A minibinder against a COQ10 START domain protein

The target is the coenzyme Q-binding protein COQ10 START domain-containing protein from unclassified Elusimicrobiota: MLTVTRRILVSAPRDSVQLYLSDLQEIAKYEPKVDAIEVSGAEQGSSASVTGRFLGLPWRGTFRFEMTKDGGYRGVMVSGPLRRMECRMILRPVIGGTLVEHEEAYELPLLMRPLKSLMRRWLDATLDNELGFIKEGAEALNRRLHLQGLEA

The starting binder has 67 residues: MRTLLEEIIDEYVKDVRVTFDGREISIREAYREARRRGRSNAAFLREANRSNPSAVRRILRQLEAAA

The site has two parts. A target helix bearing Asp15, Ser16, Gln18, Leu19 and Ser22, followed by Asp23, Glu26 and Lys29, faces the binder's third and fourth helices. Near the target's C-terminus, Arg144 and Leu145 meet the same helices, while the tail from Leu147 onward lies along the binder's N-terminus.

All structures and outcomes here are computed, so each change in binding is a prediction rather than a measurement. Each mutant is compared with the parent sequence, meaning the best design up to that point.

1. R2K comes out level with the parent sequence in the prediction. This residue in the binder's opening loop makes a backbone-to-backbone hydrogen bond with target Gly149, which lysine supplies just as arginine does. Arg2 stays.

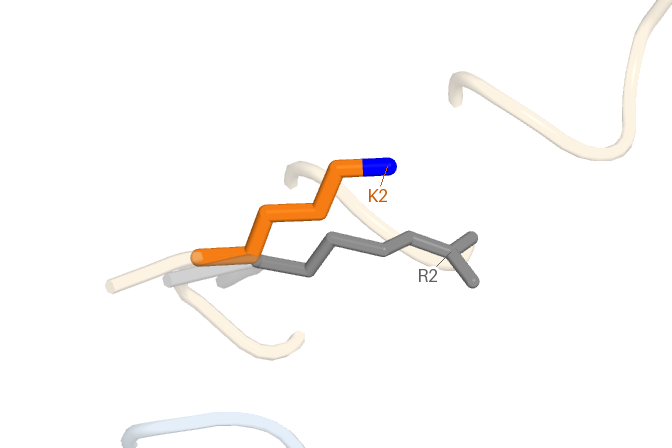
R2K, with no target residue near enough to draw; close-ups show the old side chain in gray, the new in orange and target residues in blue. These views use one predicted model apiece and draw its polar contacts as dashes; the description keeps to bonds found in a majority of the models.

2. M1G comes out ahead in the prediction and is carried forward. Binder Met1 rests against target Gln148, whereas glycine only grazes it. The methionine side chain appears dispensable, but the contacts do not explain why removing it helps.

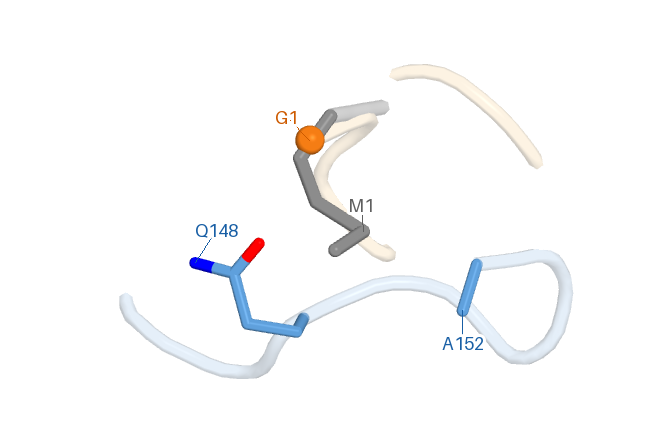
M1G beside target Gln148 and Ala152.

3. The prediction puts N49Q ahead, and it joins the parent sequence. Asn49, in the binder's third helix, hydrogen-bonds to target Ser22 in the starting model but hardly reaches it in the Gly1 parent. Glutamine makes the bond, probably because its extra methylene spans the gap more easily.

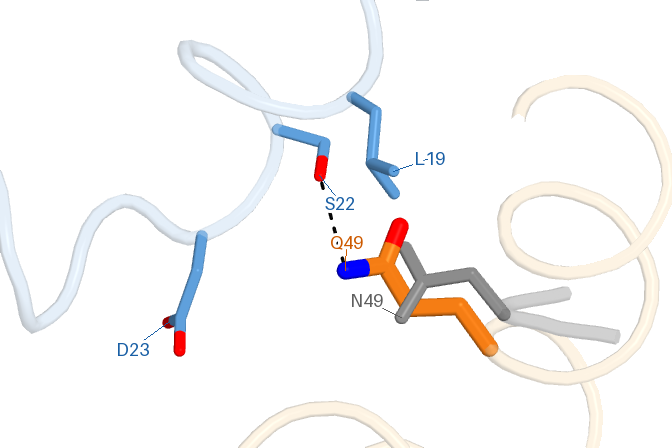
N49Q with target Leu19, Ser22 and Asp23.

4. T3S finishes about even and is not kept. Either residue in this binder loop only brushes target Leu147, Gln148 and Gly149, so threonine's methyl group seems to add little.

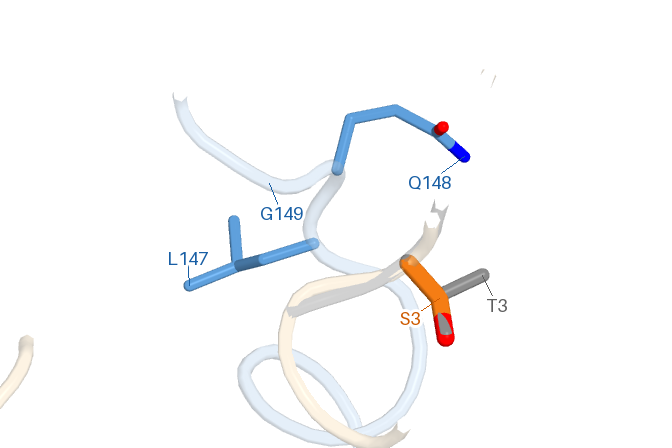
T3S near target Leu147, Gln148 and Gly149.

5. E7P falls far behind in the prediction. Glu7, in the binder's first helix, lies against target Gly149 and hydrogen-bonds to the backbone of Leu150 and Glu151. Proline keeps no lasting contact with this tail and, lacking an amide hydrogen, may also disturb the helix.

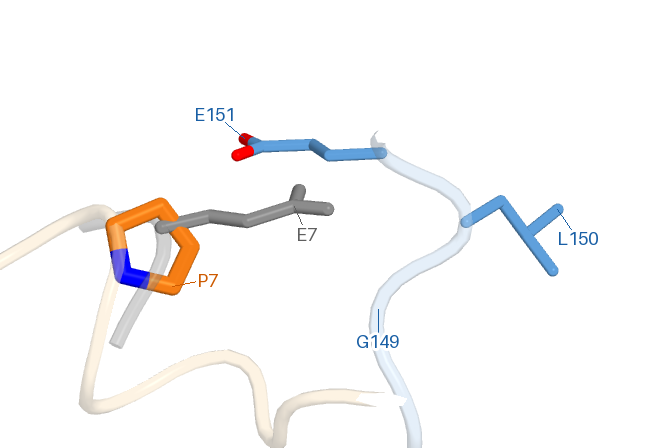
E7P with target Gly149, Leu150 and Glu151.

6. With R61E, predicted binding is about unchanged, and Arg61 stays. Reversing this charge in the binder's fourth helix removes a salt bridge to target Glu26 and puts nothing stable in its place. The pair evidently contributes little, as is common where water competes for the charges.

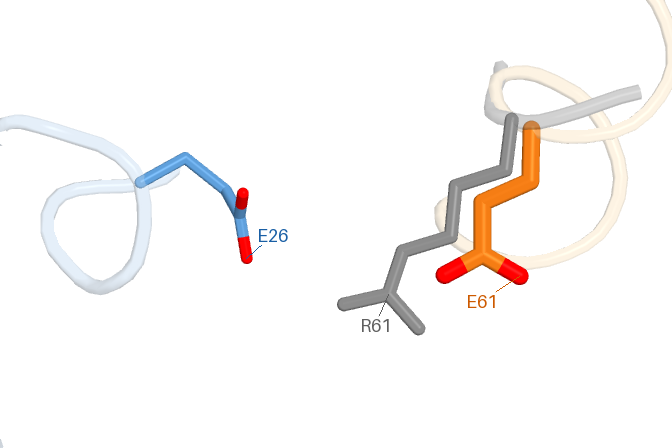
R61E opposite target Glu26.

7. E64D comes out neither ahead nor behind, leaving Glu64 in place. From the binder's fourth helix, glutamate pairs with target Lys29 and leans on Arg144. The shorter aspartate forms a salt bridge with Arg144 instead, and one pairing may compensate for the other.

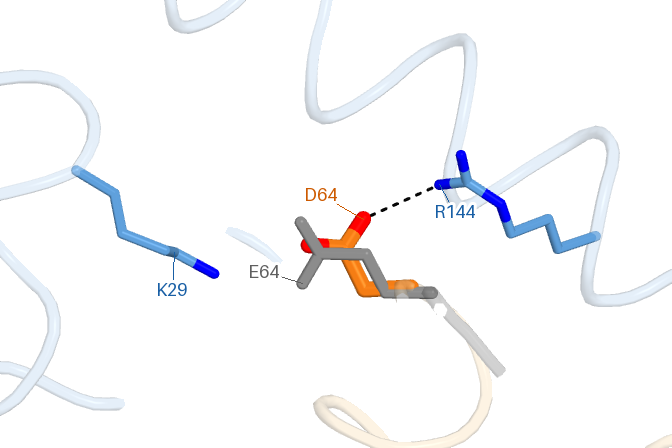
E64D with target Lys29 and Arg144.

8. L63D comes out far behind in the prediction. Leu63, in the binder's fourth helix, lies against target Arg144. Aspartate retains that contact, adding a salt bridge to it and a hydrogen bond to target Gln148. However, the binder shifts: its Arg2 and Leu4 lose their backbone bonds to target Gly149 and Leu147, and its first residues bond instead to target Glu151 and Ala152. The new polar contacts apparently cannot repay the loss of the original fit.

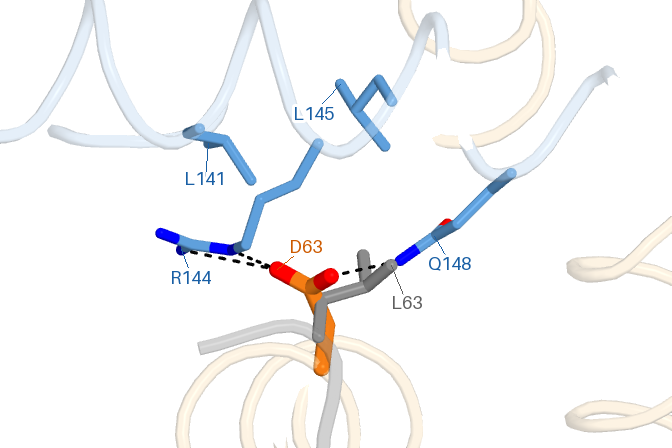
L63D among target Leu141, Arg144, Leu145 and Gln148.

9. The L63Q mutant also trails by a wide margin. It cannot be placed reliably on the target, so the fate of the contact with target Arg144 is unknown. Since glutamine is neutral, negative charge is unlikely to be the only difficulty at this position.

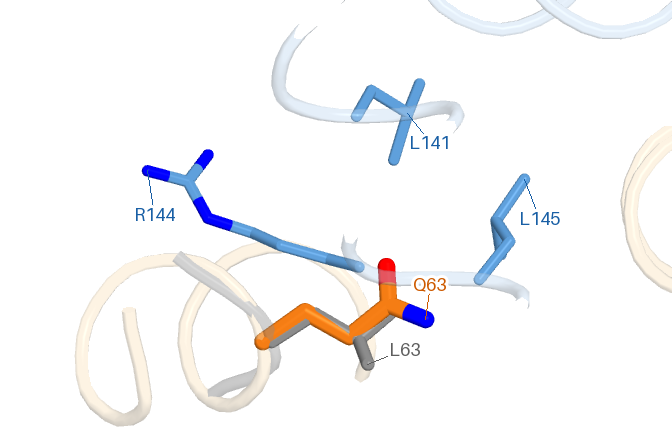
L63Q laid onto the parent's pose, with target Leu141, Arg144 and Leu145.

10. R46S lands far behind in the prediction. In the parent sequence, Arg46 of the third helix stretches across target Gln18 and Leu19. Serine instead hydrogen-bonds to the backbone of target Asp15. Binder Gln49, Arg50 and Arg57 gain contacts, but Arg2 and Leu4 lose their backbone bonds to the tail. Serine is probably too small to cover this face of the target helix.

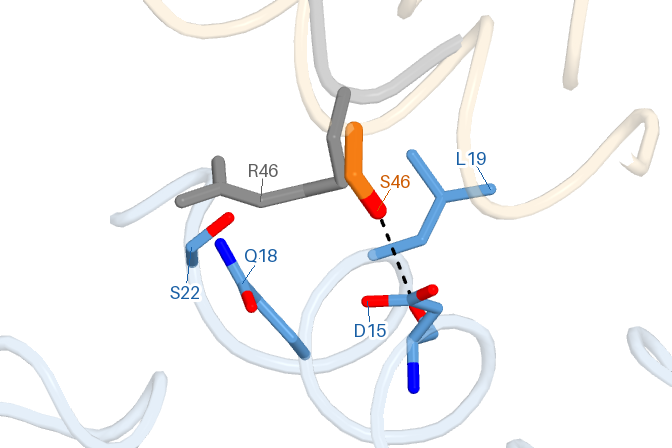
R46S with target Asp15, Gln18, Leu19 and Ser22.

11. The prediction leaves L63E far behind. Where leucine sits against target Arg144, glutamate offers a complementary charge, yet no dependable arrangement of the complex emerges. Together with the aspartate and glutamine mutants, this suggests that leucine's nonpolar surface matters.

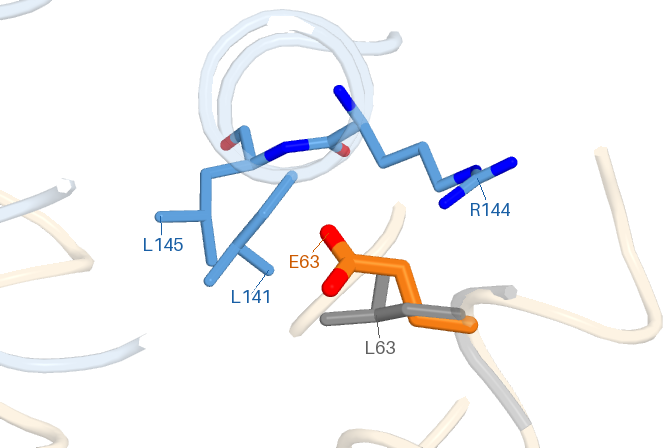
L63E superimposed on the parent's pose, beside target Leu141, Arg144 and Leu145.

12. N41M comes out behind in the prediction. Asn41, in the binder's third helix, touches target Leu145 and hydrogen-bonds to its backbone. Methionine touches Leu145 and Gln148, but its side chain cannot donate such a bond. Binder Leu4 and Leu5 now bond to target Gln148, while the original backbone pairing with the tail is lost. The asparagine may help hold that tail in register.

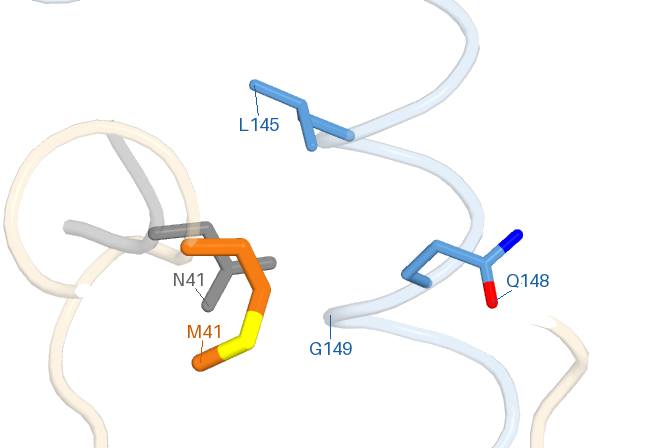
N41M with target Leu145, Gln148 and Gly149.

13. R46A drops far behind the parent sequence. Alanine contacts target Asp15 in place of Gln18 and Leu19, the binder moves, and its Arg2 and Leu4 again lose their bonds to the tail. Because alanine favors helices, the likelier cause is a lack of reach, as with serine.

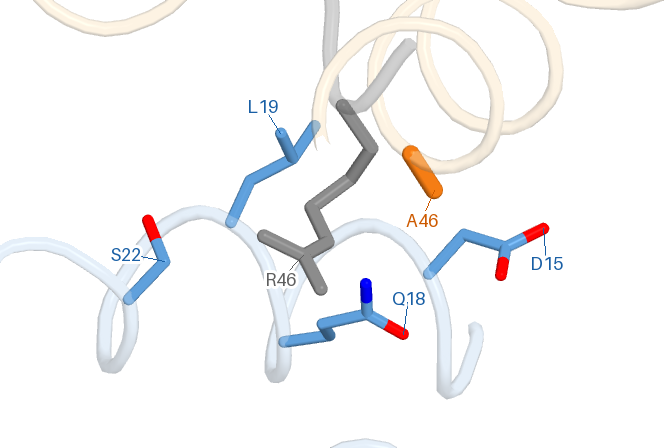
R46A facing target Asp15, Gln18, Leu19 and Ser22.

14. L45W comes out far behind in the prediction. Leu45, in the binder's third helix, makes a hydrophobic contact with target Leu19. The mutant yields no trustworthy placement, so crowding by the large indole ring is plausible but not shown.

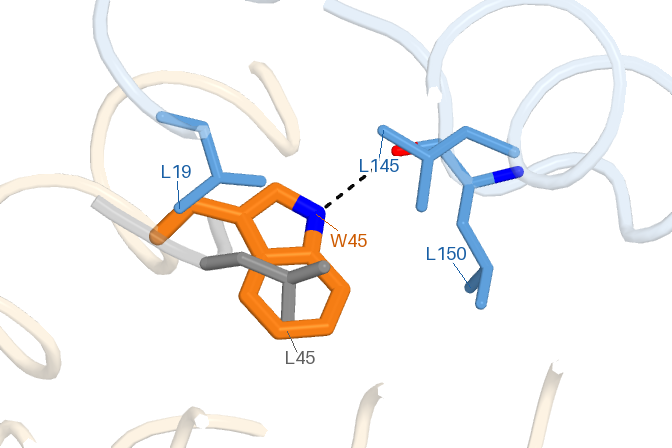
L45W laid onto the parent's pose, with target Leu19, Leu145 and Leu150.

15. For L63F, predicted binding falls far behind. Phenylalanine extends leucine's contact with target Arg144 to Leu141 and Leu145. Binder Arg46 gains a salt bridge to target Asp15, while binder Glu64 no longer leans on Arg144. These contacts do not explain so large a loss, although the result suggests that shape matters here as well as nonpolar character.

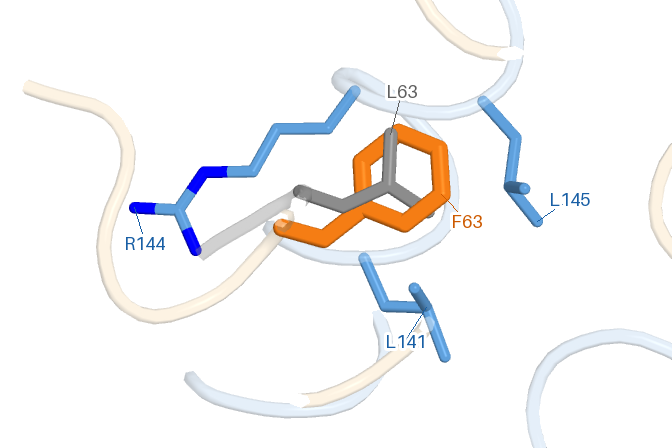
L63F among target Leu141, Arg144 and Leu145.

16. A42K ends far behind in the prediction. The methyl group of Ala42, in the binder's third helix, nestles against target Asp15 and Ser16. With lysine the binder's position is uncertain. There is probably too little room for a long side chain, despite the nearby acid.

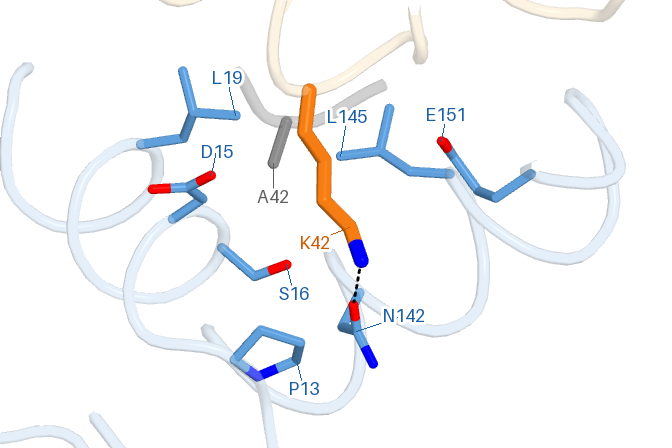
A42K overlaid on the parent's pose, with target residues including Asp15, Ser16, Leu19 and Leu145.

17. Q49K draws level with the parent sequence, which keeps Gln49. Lysine preserves the hydrogen bond to target Ser22, consistent with a preference for a long polar side chain. Target Leu19 gains contact with binder Ala42 and loses it with Leu60, and the salt bridges of binder Arg61 and Glu64 disappear at little net predicted cost.

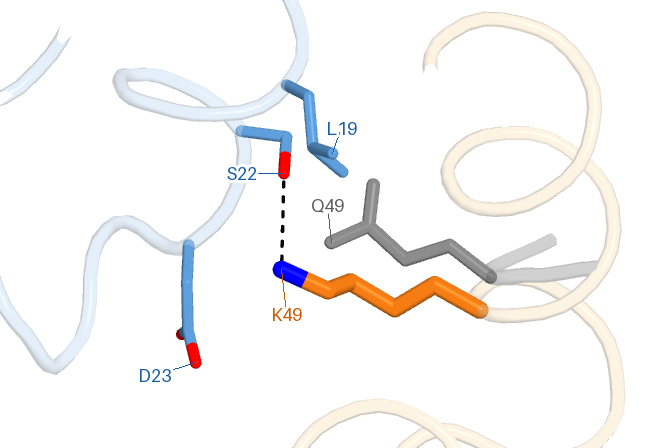
Q49K with target Leu19, Ser22 and Asp23.

18. R2T makes little difference to the prediction and is not adopted. Threonine gives up arginine's contact with target Ala152 but keeps the backbone bond to Gly149. As with lysine at this position, the main chain seems to do the work.

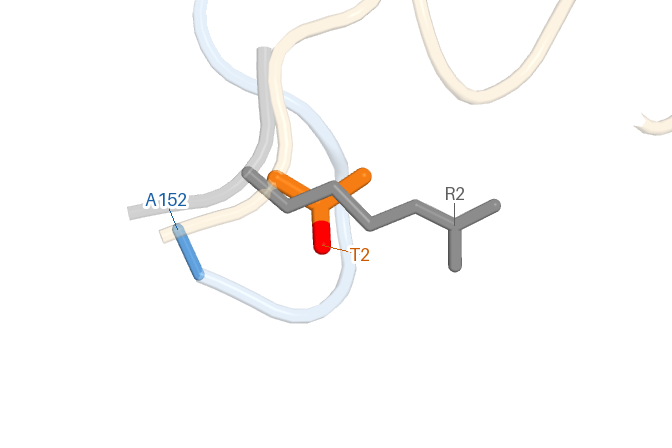
R2T beside target Ala152.

19. R46L comes out ahead in the prediction and is kept. Leucine maintains arginine's contacts with target Gln18 and Leu19 and also settles against Asp15. It plausibly supplies the bulk that serine and alanine lack, with less flexibility than arginine and a nonpolar surface suited to target Leu19.

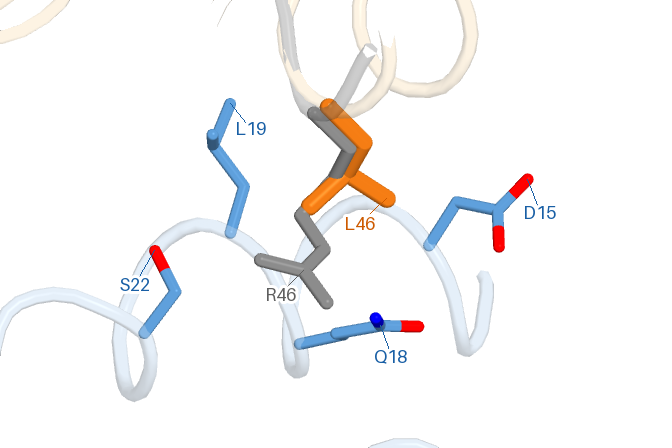
R46L with target Asp15, Gln18, Leu19 and Ser22.

The best design overall carries M1G, N49Q and R46L. It comes out far ahead of the starting binder in the prediction, and its interface is modelled with confidence.

Its sequence is: GRTLLEEIIDEYVKDVRVTFDGREISIREAYREARRRGRSNAAFLLEAQRSNPSAVRRILRQLEAAA

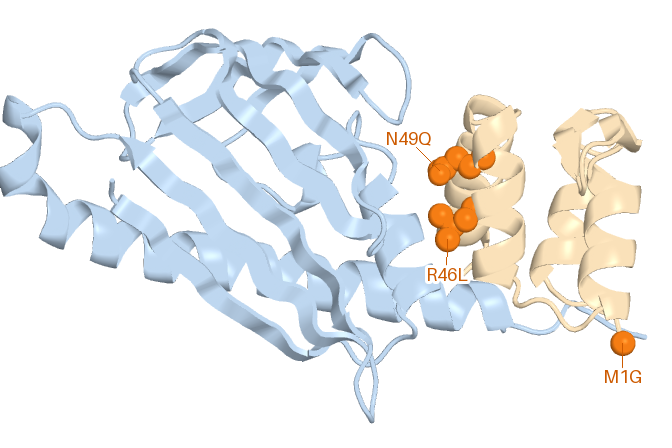
The final complex, with the target in pale blue, the binder in pale orange and the side chains that differ from the start as orange spheres.

Against this target, the predictions favor a close fit of modestly sized nonpolar side chains. On the binder, that means a small alanine at position 42 against target Asp15 and Ser16, leucines at 45 and 46 around target Leu19, and leucine at 63 against target Arg144. The favored polar residues are a long hydrogen-bond donor at 49 for target Ser22, and binder Asn41 and Glu7 for the backbone of the target's C-terminal region. Backbone bonds from binder positions 2 and 4 to the tail also appear valuable, since several trailing mutants lose them, though no mutation isolates their effect.

Glycine is preferred to methionine at binder position 1, while positions 2, 3, 61 and 64 tolerate the substitutions tried. The predictions disfavor proline at 7, methionine at 41, much larger residues at 42 or 45, very short ones at 46, and polar residues or phenylalanine at 63, even where the replacement adds contacts.